# Editing a minibinder against Desulfobacter polynucleotide kinase

The target, polynucleotide kinase from Desulfobacter (possibly a single domain): MAVLKKKGGMLSVIKKFLTGMVHNWPDNTDTVSGSSAPGPWYGVDLDGTLAVWDENSTLSRIGAPIPSMVDMVLRMVDNGIRVKIFTARACDPAQIPKIQAWMNQNGLPDLEITNVKDYYMERLYDDRAIRVERNTGRIL

The starting design, a 70-residue minibinder: SEDEELAAKEAQLLSAVEHLSRDELEEAFDQYEKFLAAVRRHGGYGALTRYEQKEYMVAFRVNKRVRERL

Predicted structure:
């Protein structure tokens, strides 16, 4: 009796938590669509940085996750850092659902996805980036 | 504090996951997928307030444990 009651109650606790969060959200029809709060963020590239990119890669799929980079992103998010997936794929609306599915399948939260660098981007993680020392023109 | 209360809630939820049957784990996974769809309709992770983002991450970590047990 106690085991069965506790077992049913434990699933119910999880369901109540998930539904309680959503129940408090206003309908999307009454909010400004696509607007996100301004504020600092870290950009993390997808292909070659979070996901394997090699000579066989195409835009039709996203490669295997790179575990150390996925772990780093999860630590950043857990520490309150706003992370966006900063990827050229975002120029194509058809890629967005694919990137979202890839994140869900590979242990990442449903992070913002963009190809737009704005004034709030504080850091960039990218396999093709070369760091420049501020104000000197020195390549680091 | 809100952070301490949320951490305690996460511990409770993670403990609950350890006692779920396989059928209950599958239902918890399905419920998380519905939650994720609702987040997307709300405007995605970036549309959430800071506190809602913390709650989202609790849900995410709980579901990660659910998937590990499946």
């Amino acid at each position: 009796m106690a085991v069965l009651k506790k077992k049913g109650g434990m699933l119910s606790v999880i369901k109540k938590f998930l539904t309680g969060m959503v129940h408090n959200w206003p309908d999307n029809t009454d909010t400004v669509s696509g607007s996100s709060a301004p504020g600092p963020w870290y950009g993390v590239d997808l292909d070659g940085t979070l996901a394997v990119w090699d000579e066989n890669s195409t835009l039709s799929r996203i490669g295997a996750p790179i575990p150390s980079m996925v772990d780093m992103v999860l630590r950043m998010v857990d520490n309150g850092i706003r992370v966006k997936i900063f990827t050229a794929r975002a120029c194509d609306p058809a890629q967005i659902p694919k990137i979202q599915a890839w994140m869900n399948q590979n242990g990442l939260p449903d992070l913002e996805i963009t190809n737009v660098k704005d004034y709030y981007m504080e850091r960039l993680y990218d396999d093709r980036a070369i760091r420049v020392e501020r104000n000197t023109g020195r390549i680091l | 504090s809100e952070d301490e209360e949320l951490a305690a809630k996460e511990a409770q939820l993670l403990s609950a996951v350890e006692h779920l049957s396989r059928d209950e784990l599958e239902e918890a996974f399905d419920q998380y997928e519905k939650f994720l769809a609702a987040v997307r309709r709300h405007g995605g992770y970036g549309a959430l307030t800071r506190y809602e983002q913390k709650e989202y991450m609790v849900a995410f970590r709980v579901n990660k444990r659910v998937r590990e047990r499946l």

The binder's three helices meet two regions of the target. One runs from Met10 to Trp25 and presents mostly hydrophobic side chains around a charged Lys15. The other mixes polar and nonpolar groups, including Val77, Asp78, Asn104, Pro109 and Asp110.

All structures and outcomes here are computer predictions, with binding judged from a model's scoring of the interface rather than measured. Each trial edits the best design so far, called the parent.

## Trial 1: A59V

Ala59, in the binder's third helix, only grazes target Phe17 and Leu18. Replacing it with valine is predicted to be neutral. Val59 packs against both residues, but the added contact brings no evident gain, and the parent keeps alanine.

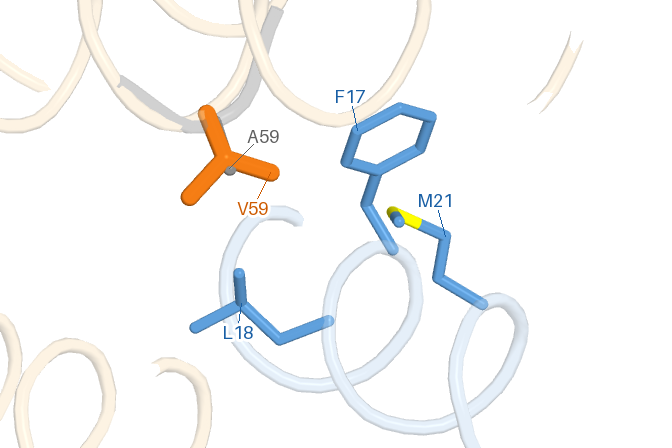
A59V beside target Phe17, Leu18 and Met21, with the old side chain gray, the new one orange and target residues blue. Here and below, any dashes link polar atoms that lie close in one sampled model; the text goes by what most predictions agree on, which may be fewer bonds.

## Trial 2: E55Y

Glu55, also in helix 3, rests against target Met21. Tyrosine here is predicted to stabilize the complex, and this design becomes the parent. Tyr55 packs on both Met21 and Phe17 and hydrogen-bonds to the Phe17 backbone. An aromatic ring probably suits this greasy surface better than a carboxylate, which is costly to strip of water. Nearby, binder Leu48 gains contact with Met21, while binder Glu52 loses its hydrogen bond and packing with target Trp25.

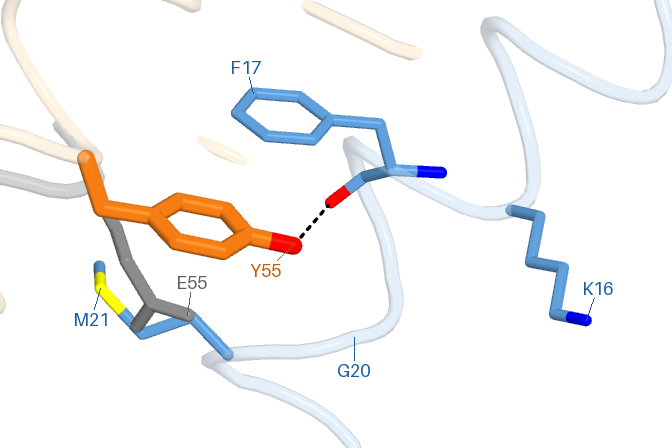
E55Y among target Lys16, Phe17, Gly20 and Met21.

## Trial 3: L48K

Leu48, in the binder loop between helices 2 and 3, touches target Met21 and Trp25. Lysine is predicted to be tolerated, without improving on the parent, so leucine stays. Lys48 loses Met21 but still packs on Trp25, perhaps using the nonpolar stem of its side chain.

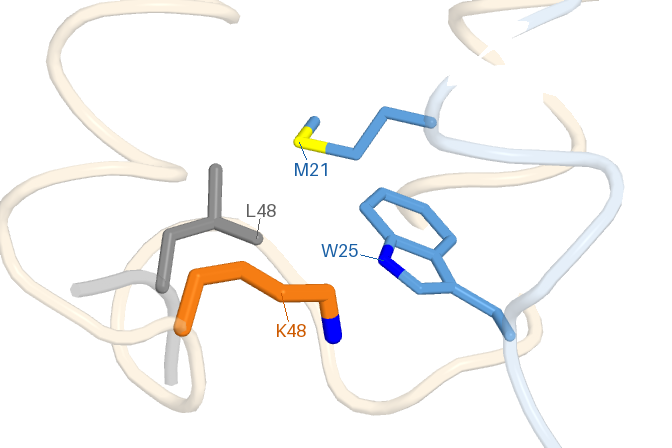
L48K next to target Met21 and Trp25.

## Trial 4: R40Y

From the binder's second helix, Arg40 forms a salt bridge with target Asp110. The change to tyrosine is predicted to impair binding and is discarded. Tyr40 finds no lasting contact, and binder Tyr45 and Met57 lose their packing on target Leu111 and Pro109, respectively. The charge pair may help hold the binder against this whole loop.

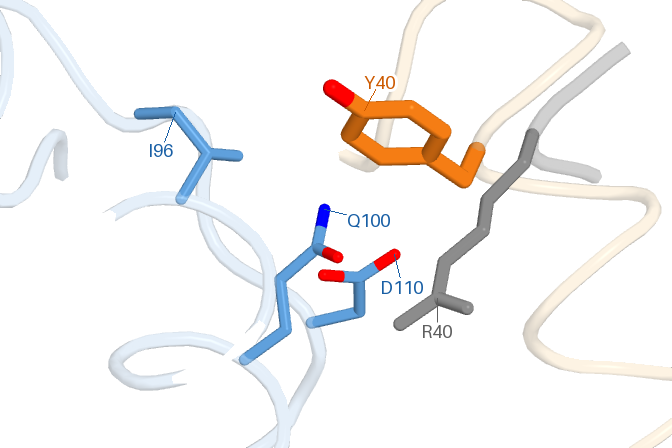
R40Y with target Ile96, Gln100 and Asp110.

## Trial 5: F35T

Phe35, in binder helix 2, lies against target Leu18, Met21 and Val22. The threonine variant is inferior by the score, so phenylalanine remains. Thr35 keeps only Leu18, adding a hydrogen bond to its backbone, and binder Leu48 also loses Met21. One polar bond apparently cannot repay the loss of broad hydrophobic coverage.

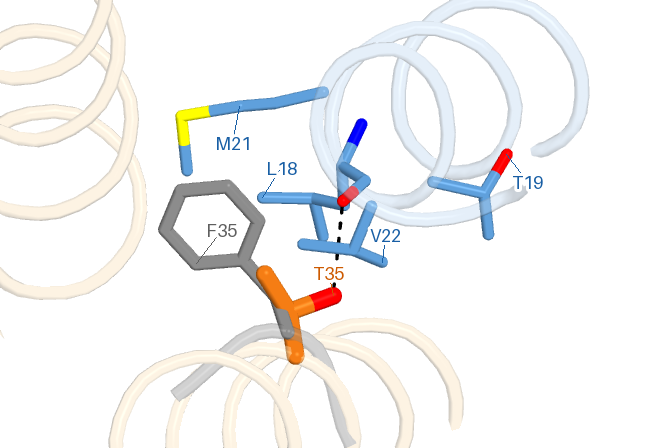
F35T facing target Leu18, Thr19, Met21 and Val22.

## Trial 6: R67P

Near the end of binder helix 3, Arg67 hydrogen-bonds to both the backbone and side chain of target Asn104. Proline is predicted to be deleterious and is not kept. Pro67 has no stable contact with the target, probably because it lacks both the reach and the hydrogen-bond donors of arginine.

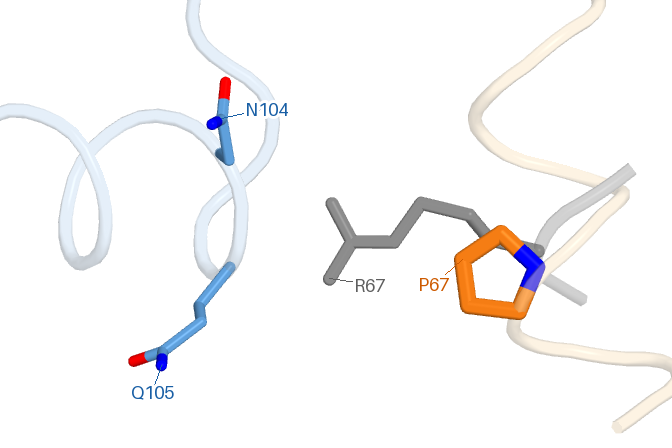
R67P near target Asn104 and Gln105.

## Trial 7: Y45E

The binder's loop residue Tyr45 packs on target Leu111. Substituting glutamate is predicted to destabilize the complex, leaving the parent unchanged. Glu45 merely brushes target Asp110, Leu111 and Glu112. The likely cost is twofold: ring packing disappears, and a negative charge arrives beside two acidic residues.

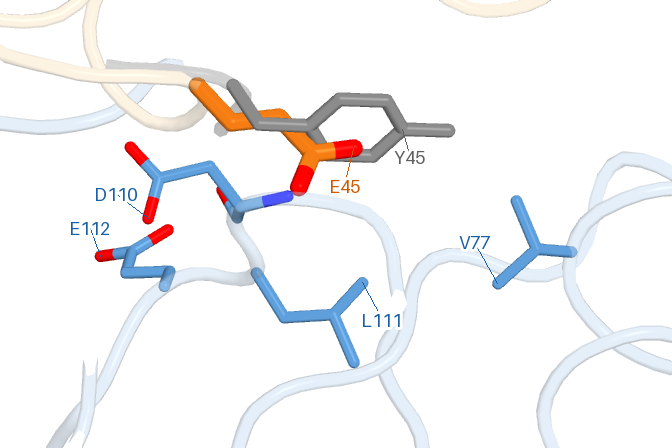
Y45E alongside target Val77, Asp110, Leu111 and Glu112.

## Trial 8: H42I and E52V

In the parent, His42 of helix 2 contacts target Trp25, and Glu52 of helix 3 contacts target Met21. Together, isoleucine and valine at these positions are predicted to be severely damaging, and neither is retained. Both new side chains touch Trp25, but the binder shifts, losing several contacts, including the hydrogen bond from its Tyr55 to the target Phe17 backbone. The shift may account for the damage, which cannot be assigned to either edit alone.

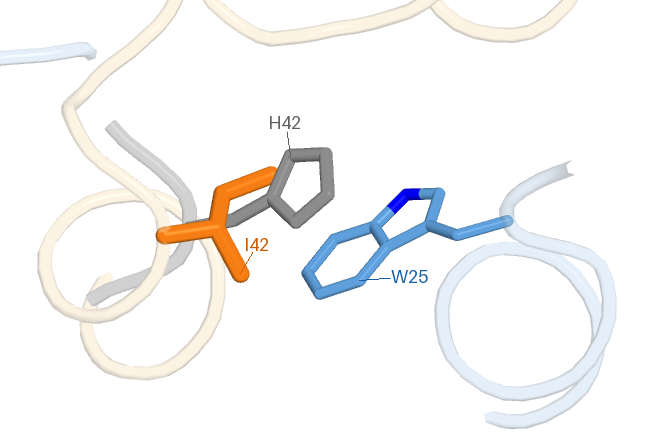
H42I at target Trp25, with the old binder superimposed on the new pose.

## Trial 9: E27S

Glu27, in binder helix 2, packs on target Leu11 and forms a salt bridge with target Lys15. Serine leaves predicted binding essentially unchanged, and the parent stands. Ser27 still touches Leu11 and hydrogen-bonds to Lys15, which suggests that the charge pair is dispensable.

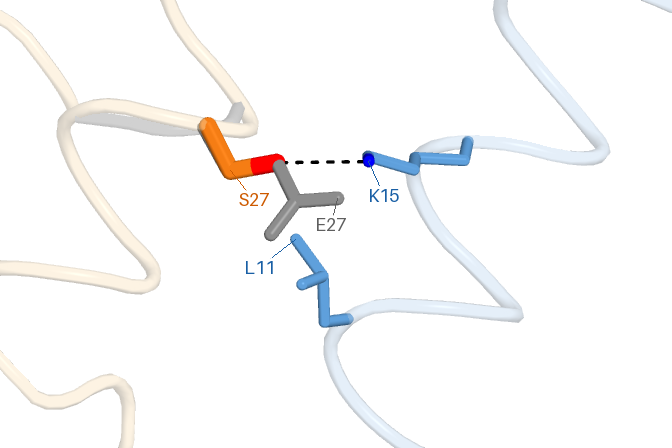
E27S beside target Leu11 and Lys15.

## Trial 10: F35P

This edit puts proline in place of binder Phe35, the ring covering target Leu18, Met21 and Val22. It is predicted to impair binding greatly and is dropped. The model can no longer place the binder with confidence. Like threonine, proline removes the large ring; lacking a backbone NH, it probably also disrupts helix 2.

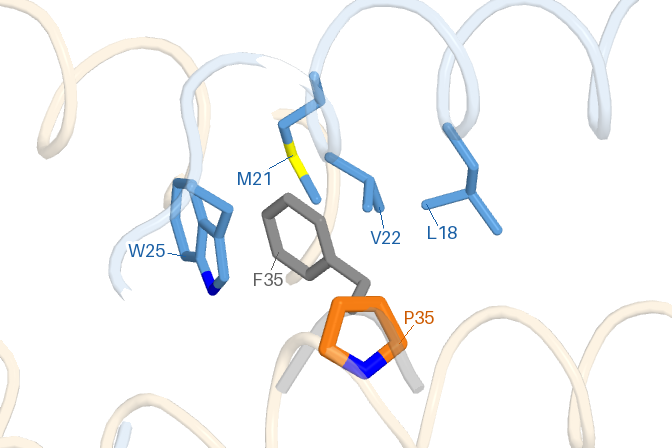
F35P with target Leu18, Met21, Val22 and Trp25.

## Trial 11: R67H

Histidine now replaces binder Arg67, the hydrogen-bond partner of target Asn104. By the score, the result is inferior, and arginine stays. His67 makes no persistent contact. Since histidine can donate hydrogen bonds yet loses Asn104 just as proline does, side-chain length seems to matter here.

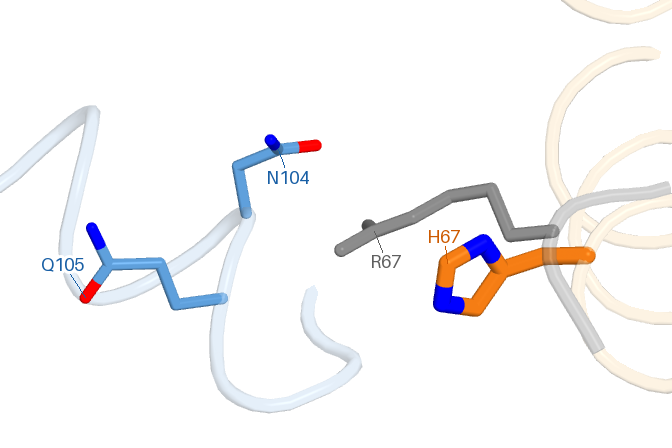
R67H near target Asn104 and Gln105.

## Trial 12: Y55H

Binder Tyr55 packs on target Phe17 and Met21 and hydrogen-bonds to the Phe17 backbone. Exchanging it for histidine is predicted to be deleterious, so tyrosine is retained. His55 preserves all these interactions, and the contacts alone do not explain the result. Its smaller, more polar ring may bury the patch less effectively.

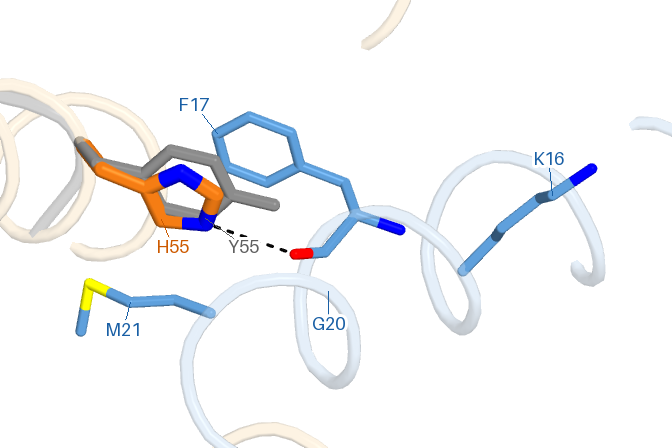
Y55H among target Lys16, Phe17, Gly20 and Met21.

## Trial 13: R41M and Y55K

Arg41, in binder helix 2, skims target Asp27, Thr29 and Val32, while binder Tyr55 sits on target Phe17 and Met21. The double edit is predicted to destabilize the complex and is set aside. Met41 remains peripheral. Lys55 keeps its packing on Phe17 but loses Met21 and the backbone hydrogen bond. That loss is a plausible cause, although this trial does not separate the edits.

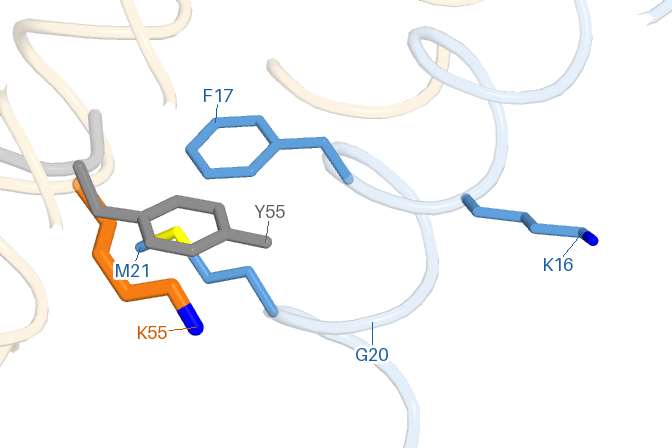
Y55K among target Lys16, Phe17, Gly20 and Met21.

## Trial 14: A16H and F60I

Ala16, in the binder's first helix, touches target Met10 and Ile14. Phe60, in helix 3, lies on target Gly107, Leu108 and Pro109. The pair of edits is predicted to be advantageous, and both enter the parent. His16 adds target Val13 to the contacts of alanine. Ile60 gives up Leu108, while binder Tyr45 gains Pro109. Fuller coverage of the target helix or a better fit along the loop could be responsible; neither edit is tested alone.

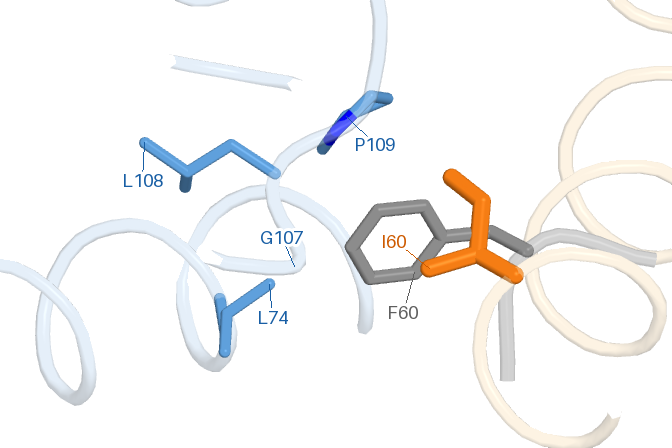
F60I against target Leu74, Gly107, Leu108 and Pro109.

## Trial 15: E24Y and A38V

Both positions lie in binder helix 2, where Glu24 touches target Leu11 and Ala38 touches target Val22. The combination is predicted to be strongly deleterious, and the parent is kept. No reliable pose emerges, so contacts offer no explanation. Either larger side chain might crowd the interface.

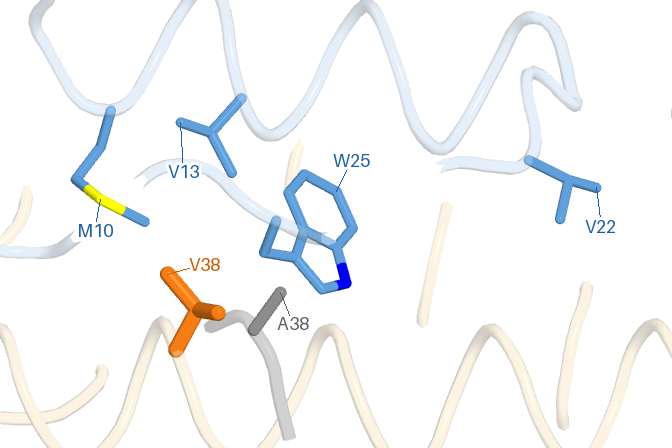
A38V with target Met10, Val13, Val22 and Trp25.

## Trial 16: E27R

Binder Glu27 still touches target Leu11 and pairs with target Lys15. Reversing its charge with arginine is predicted to improve binding, and the edit is adopted. Arg27 keeps the Leu11 contact and loses the salt bridge. This agrees with the serine result that the bridge is unnecessary, but the contacts do not explain the gain. Arginine's long stem may cover Leu11 better.

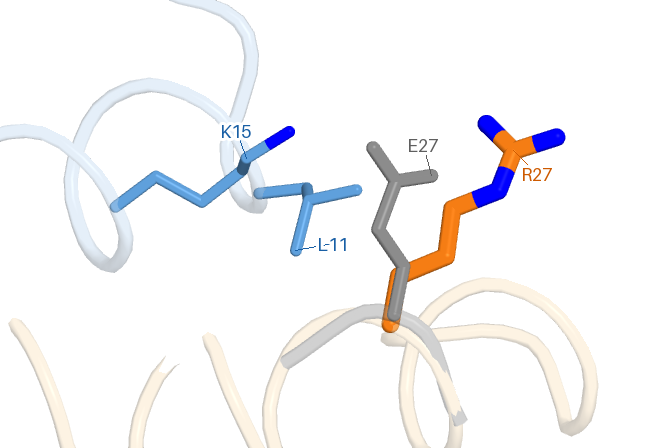
E27R beside target Leu11 and Lys15.

## The best design and what the target favors

The best design carries A16H, E27R, E55Y and F60I: SEDEELAAKEAQLLSHVEHLSRDELERAFDQYEKFLAAVRRHGGYGALTRYEQKYYMVAIRVNKRVRERL

It is far superior to the starting design by the score, and its interface is modelled with confidence.

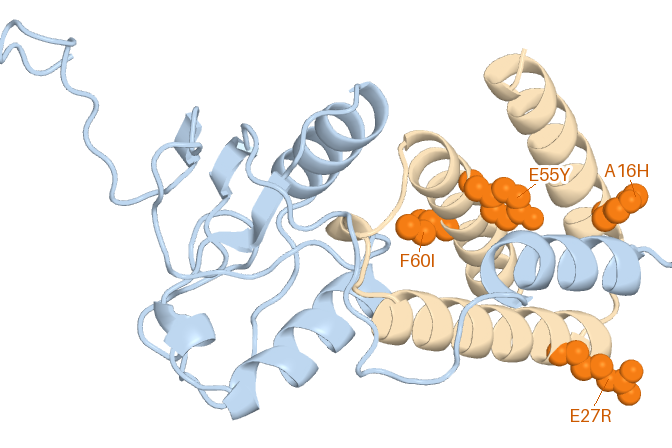
The final complex, with the target pale blue, the binder pale orange and side chains that differ from the start as orange spheres.

The predictions favor large aromatic side chains over the target's hydrophobic helix. Binder Phe35 covers target Leu18, Met21 and Val22, and binder Tyr55 combines packing on target Phe17 and Met21 with a backbone hydrogen bond. Tyrosine outperforms both glutamate and histidine at that position.

On the other side of the site, the model prefers long, basic side chains at binder positions 40 and 67, reaching target Asp110 and Asn104, respectively, and tyrosine at 45 against target Leu111. Binder His16 and Ile60 are favored as a pair. At binder position 27, arginine is preferred to a salt bridge with target Lys15, while position 48 tolerates lysine and position 59 valine.

The predictions argue against small residues, especially proline, at binder position 35, an acid at 45, and shorter side chains at 67. They also strongly disfavor the combinations H42I with E52V and E24Y with A38V, so adding hydrophobic side chains is not enough in itself to improve predicted binding.